# Designing a minibinder against the DIX domain of Axin-like protein 1

The target, the DIX domain of Caenorhabditis briggsae Axin-like protein 1: EIQKLTVELRYENDVPMVAKISANQSVTLRYFRHLFGLHYSDNCRFFFKSTCEDGSAHYQWTLLFQDDDILPVFQNRITAICRMCP

The starting minibinder, 94 residues long: SSELEALLDLGDASDLEVLRRAERALERLARRGDARAARAVIEFLVELVRRHGVAAGQVEEAKAILFRAFRAARRIPGVDERDLRRLNSVIAEL

This is the structural model for those sequences.
Amino acid sequence: EIQKLTVELRYENDVPMVAKISANQSVTLRYFRHLFGLHYSDNCRFFFKSTCEDGSAHYQWTLLFQDDDILPVFQNRITAICRMCP
Amino acid sequence: SSELEALLDLGDASDLEVLRRAERALERLARRGDARAARAVIEFLVELVRRHGVAAGQVEEAKAILFRAFRAARRIPGVDERDLRRLNSVIAEL
Repeated sequence: EIQKLTVELRYENDVPMVAKISANQSVTLRYFRHLFGLHYSDNCRFFFKSTCEDGSAHYQWTLLFQDDDILPVFQNRITAICRMCP
Repeated sequence: SSELEALLDLGDASDLEVLRRAERALERLARRGDARAARAVIEFLVELVRRHGVAAGQVEEAKAILFRAFRAARRIPGVDERDLRRLNSVIAEL
């Protein structure tokens, strides 16, 4: 049985964009950009919800910027916030 | 509005070109801040995708176009969040 992975991208506190994809392999930042139709010329920083390995918090936000970066999955979702750079 | 009327002249099919034109219309409306016209284009997109779907070989490109349309619409002051949620719902079902 193949499960779907939910991928969410939001700007600020607005309505998030949501896509569902097959959960059969790791998701790169490159694929994430393609999925949401994002241009590389954007001045956007992406923060991803991830496990806080030392347990000091329920989760943490991890900044990723390289296309080959593997996106963290937290609670069976990839959750991203986009912040525009000045 | 003239933006919606131009889109209706293209017919009912979920052709990628229709989607691209709707995206460009929302970008123009975002620069003008015309929420009422934007609502009409969003409703057009929701109905087009819901009624006709997208060809299987075009799904990835259609999603990318529709997410860009979503972001253009989101930038328009006064656009109803419910309309954006409806648009996202049809994209998620692709």

The site comprises a target strand (Met17 to Lys20), a helix bearing Tyr31, His34, Leu35 and Phe36, and loops carrying Tyr11, Asp14, Val15 and Gly37. The binder meets it with helices 4 and 5.

Every structure and binding verdict here comes from computation, not experiment. Each mutant is made from, and compared with, the best design so far, called the incumbent.

## N88E

Q: Binder Asn88, in helix 5, rests against target Met17 and Val18 and hydrogen-bonds to the Val18 backbone. How is predicted binding affected by N88E?

A: Very negatively. The mutant cannot be placed reliably on the target. Asparagine can donate a hydrogen bond and glutamate cannot, which may break the link to the strand.

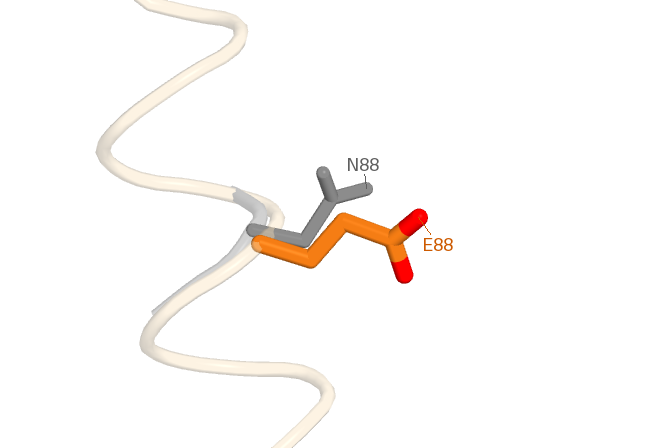
N88E with the old binder laid onto the new pose; close-ups show old side chains gray, new ones orange and any target residues blue. Here and below, any dashes link polar atoms that lie close in one sampled model; the description keeps to bonds found in a majority of the models.

## E60T

Q: Binder Glu60, in helix 4, hydrogen-bonds to target His34. Does E60T push predicted affinity up or down?

A: Neither direction, it seems, so Glu60 stays. Threonine leans against His34, perhaps making up for the lost hydrogen bond.

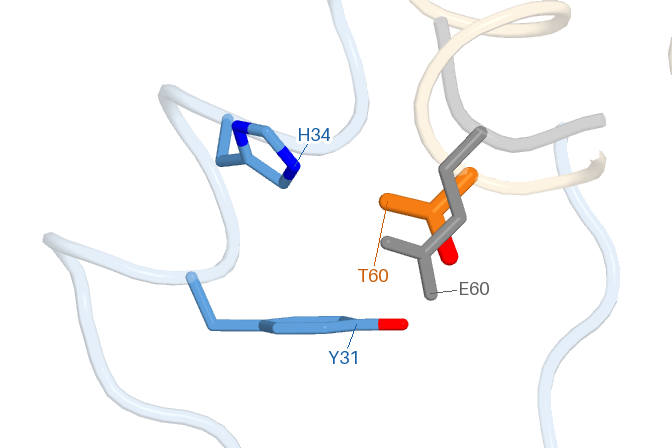
E60T beside target Tyr31 and His34.

## K63W

Q: Binder Lys63, in helix 4, only grazes target Lys20 and Leu35. What does K63W do to modelled affinity?

A: It lowers it sharply. No dependable binding arrangement emerges. Lysine is slender and flexible, and a rigid indole ring may not fit in its place.

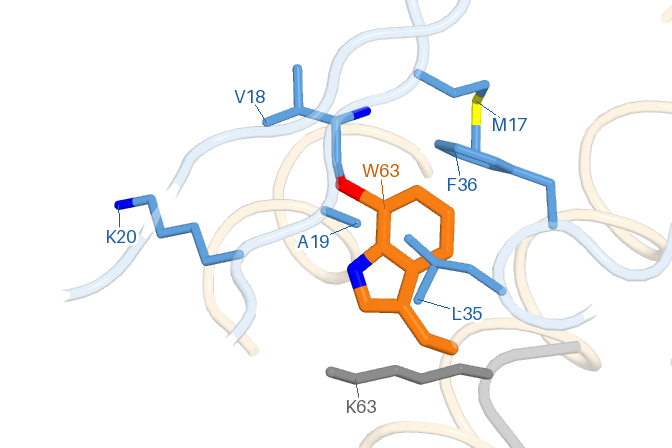
K63W with target Met17 to Lys20, Leu35 and Phe36.

## R68S

Q: Binder Arg68, in helix 4, lies against target Gly37. Is the R68S mutant predicted to bind worse than the incumbent?

A: Yes, far worse, and its position on the target becomes uncertain. Serine is probably too short to reach Gly37, and it also favors helices less than arginine does.

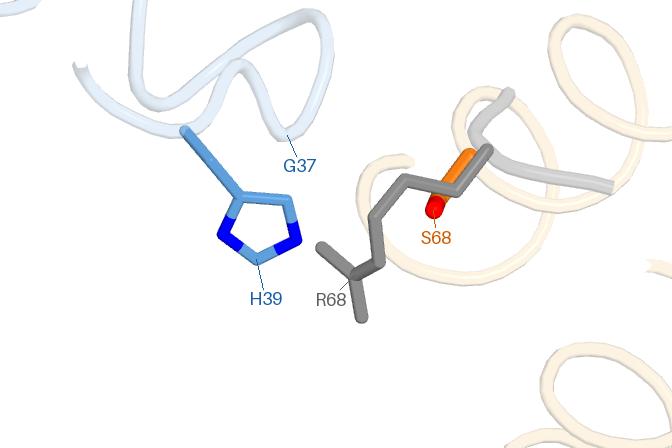
R68S with target Gly37 and His39.

## F70R

Q: Binder Phe70, in helix 4, covers target Val15 and Met17. If I introduce F70R, what happens to binding?

A: Predicted binding decreases greatly, leaving no trustworthy model of the complex. A charged side chain is likely a poor partner for these two nonpolar residues.

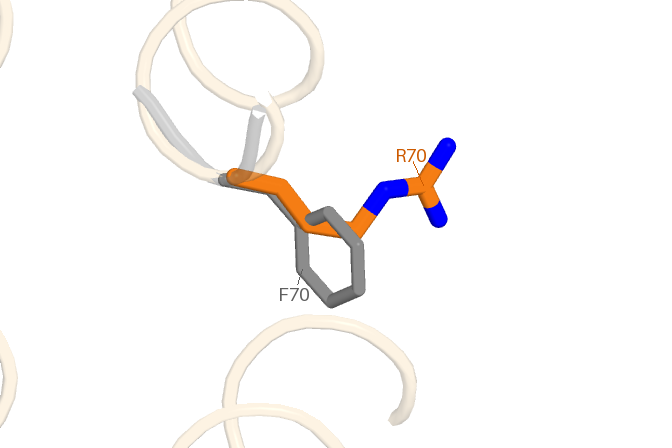
F70R, with the old binder superimposed on the new pose.

## A92I

Q: Binder Ala92, in helix 5, just brushes target Val18. How is predicted binding affected by A92I?

A: Positively, and this mutant becomes the incumbent. Ile92 settles against Val18, although binder Arg85 loses contact with target Val15. The larger hydrophobic side chain plausibly fills space that alanine leaves open.

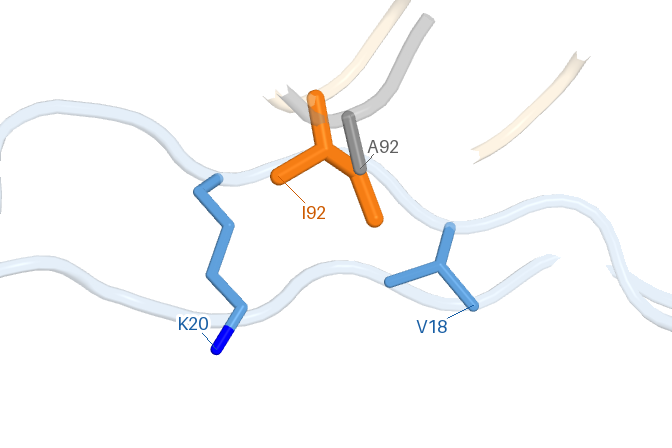
A92I beside target Val18 and Lys20.

## R74F

Q: In the incumbent, Arg74 of helix 4 leans on target Tyr11. Would you expect R74F to push affinity up or down?

A: Down, by the prediction. Phenylalanine touches target Asn13 and Val15 instead, and binder Phe67 loses target Val18. Binder Glu60 and Lys63 gain hydrogen bonds to target Tyr31 and the Lys20 backbone, respectively, and binder Arg75 forms a salt bridge with target Glu12. These gains apparently do not offset the losses.

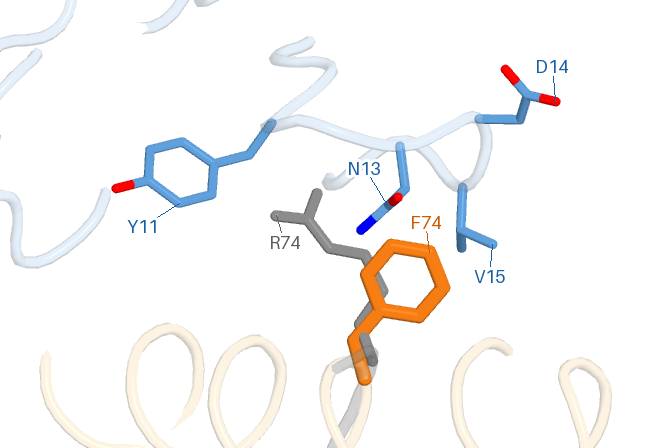
R74F with target Tyr11, Asn13, Asp14 and Val15.

## I92R

Q: Binder Ile92, in helix 5, sits against target Val18. What does I92R do to computed affinity?

A: It lowers it steeply, and the binder finds no convincing placement. Arginine probably spoils the hydrophobic contact and brings positive charge near target Lys20.

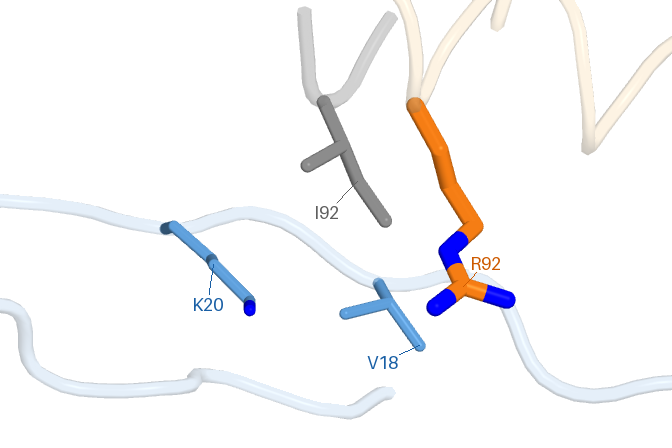
I92R with target Val18 and Lys20.

## F70Y

Q: The ring of binder Phe70 contacts target Val15 and Met17. Is the F70Y mutant predicted to bind worse than the incumbent?

A: Yes, much worse, with no reliable geometry for the complex. Tyrosine adds only a hydroxyl group. Taken with F70R, this suggests that the patch tolerates neither extra polarity nor extra length well, though the two effects cannot be separated.

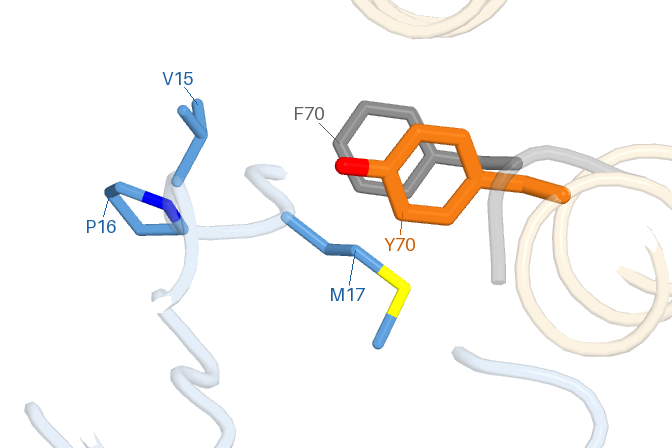
F70Y with target Val15, Pro16 and Met17.

## R71L

Q: Binder Arg71, in helix 4, touches target Tyr11 and Met17 and hydrogen-bonds to the backbone of Phe36 and Gly37. Suppose I introduce R71L: what happens to binding?

A: Predicted binding falls a long way, and the binding mode is left in doubt. Leucine's side chain cannot donate hydrogen bonds, so the replacement likely removes an anchor at the end of the target helix.

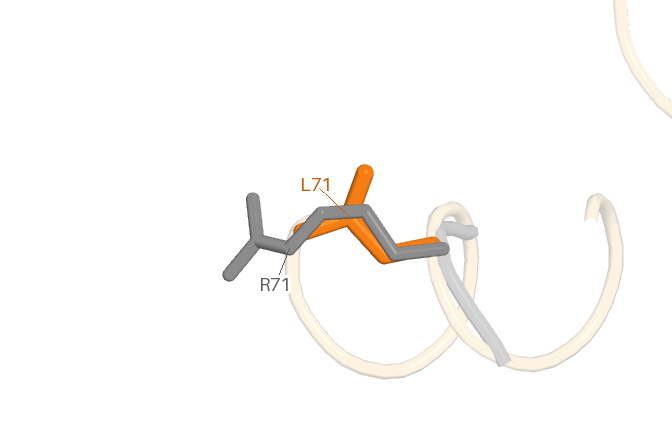
R71L, with the old binder overlaid on the new pose.

## R74H

Q: Binder Arg74 still rests on target Tyr11. How is predicted binding affected by R74H?

A: Probably negatively, so arginine stays. Histidine meets target Asp14 and Val15, while binder Phe67 loses target Val18. Like phenylalanine, it gives up Tyr11. Arginine's reach and charge may suit this loop better, since it forms a salt bridge with Asp14 in the starting design.

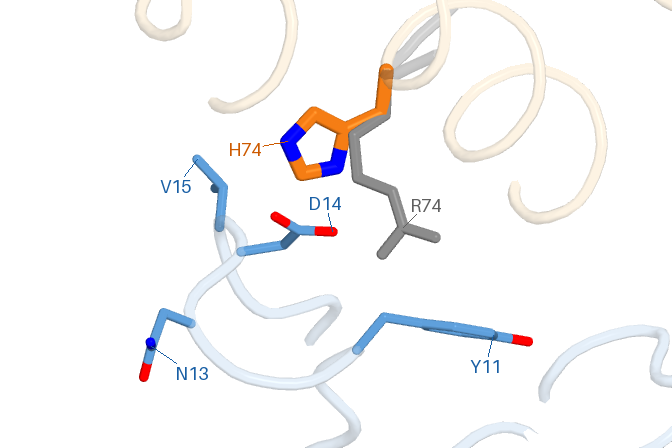
R74H with target Tyr11, Asn13, Asp14 and Val15.

## A13G

Q: Binder Ala13 lies in a loop and has no consistent target contact. Does A13G move predicted affinity up or down?

A: Up, and the replacement joins A92I in the incumbent. Gly13 has no regular partner on the target either, and binder Phe67 loses its contact with target Val18. The contacts do not explain the gain, though glycine might ease the loop's geometry.

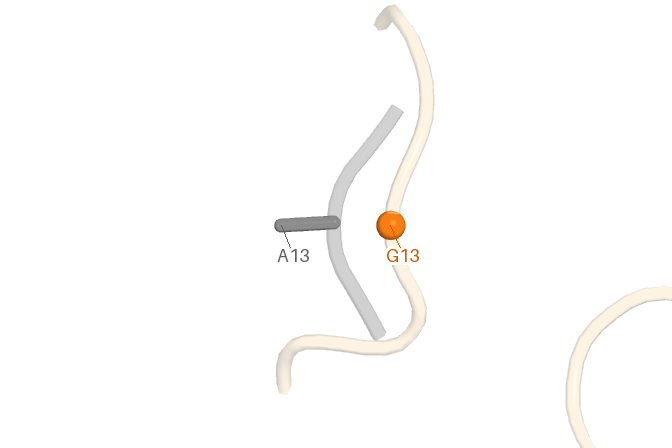
A close-up of A13G in the binder.

## I92R with Gly13 in place

Q: Binder Ile92 continues to contact target Val18. What does I92R do to the new incumbent's modelled affinity?

A: It lowers it drastically, and again no credible complex forms. The loop replacement does not seem to relieve the need for a nonpolar partner for Val18.

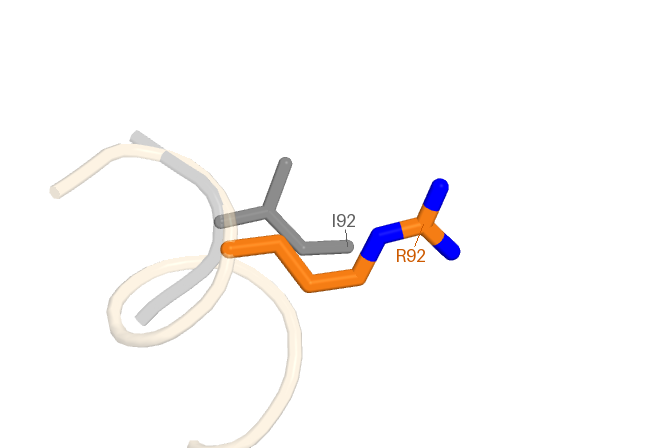
I92R, with the old binder aligned to the new pose.

## I76T

Q: Binder Ile76 is a loop residue without lasting target contact. Is the I76T mutant predicted to bind worse than the incumbent?

A: No, it is predicted to bind better, and it becomes the incumbent. Thr76 makes no persistent contact itself. Binder Glu60 gains a hydrogen bond to target Tyr31, binder Lys63 gains one to the target's Lys20 backbone, and binder Phe67 regains target Val18, while binder Arg68 loses target His39. The effect looks indirect, perhaps a shift in how helix 4 sits.

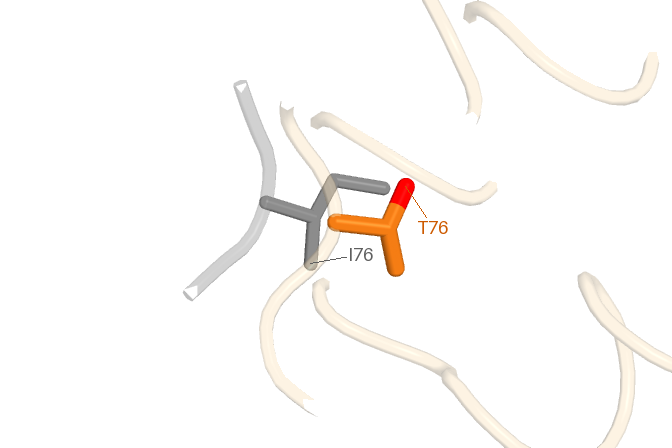
A close-up of I76T in the binder.

## I92R with Gly13 and Thr76 in place

Q: Binder Ile92 now lies against both target Val18 and Lys20. If I introduce I92R here, what happens to binding?

A: Predicted binding decreases severely, and the mutant has no well-defined placement. The same result in three backgrounds points to a local mismatch, plausibly lost hydrophobic packing and repulsion from Lys20.

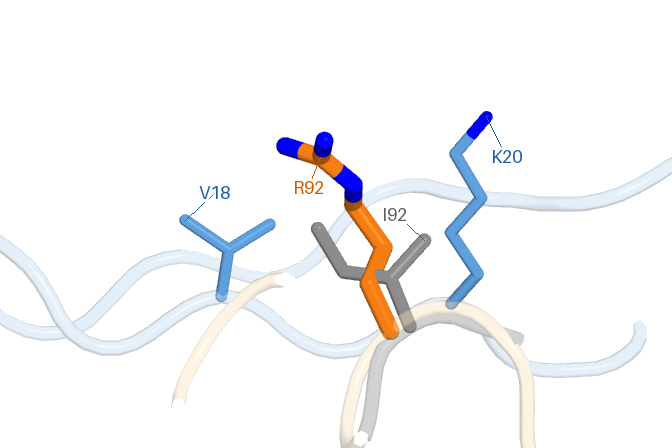
I92R beside target Val18 and Lys20.

## A92I + A13G + I76T

The best design overall carries these three replacements. It is predicted to bind far better than the starting design, and its interface is modelled with confidence.

Its sequence: SSELEALLDLGDGSDLEVLRRAERALERLARRGDARAARAVIEFLVELVRRHGVAAGQVEEAKAILFRAFRAARRTPGVDERDLRRLNSVIIEL

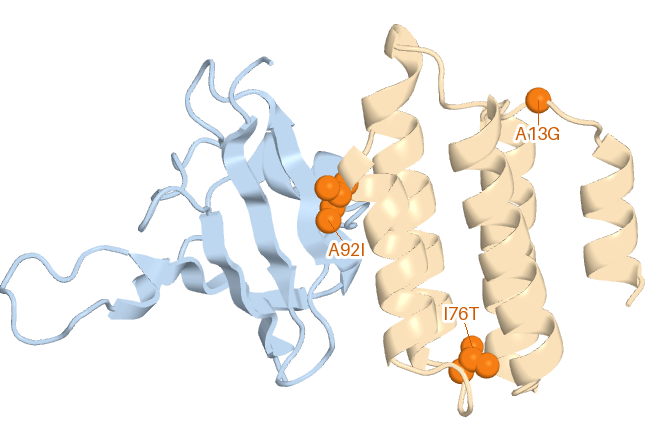
The whole final complex, with the target pale blue, the binder pale orange and side chains that differ from the start as orange spheres.

## What this target wants from a binder

The predictions favor nonpolar cover for target Val15, Met17 and Val18. Binder Phe70 covers the first two, and isoleucine at binder position 92 suits Val18 better than alanine or arginine. Binder Phe67 spans target Met17, Val18, Ala19 and Phe36, although no replacement tests it.

Around this patch, they favor hydrogen-bond donors that reach the target backbone: binder Asn88 to Val18, and binder Arg71 to Phe36 and Gly37. Long, positively charged side chains also fare best elsewhere on helix 4. In the final model, binder Lys63 bonds to the backbone of target Lys20, binder Arg68 lies on target Gly37, and binder Arg74 touches target Tyr11 and pairs with Asp14. Binder position 60 is more forgiving, accepting glutamate or threonine. The binder's loops deserve attention too, since Gly13 and Thr76 each improve predicted binding without holding the target themselves.

The predictions argue against arginine at binder position 70 or 92, tyrosine at 70, glutamate at 88 and tryptophan at 63. They also disfavor trading the binder's arginines for serine at 68, leucine at 71, or phenylalanine and probably histidine at 74.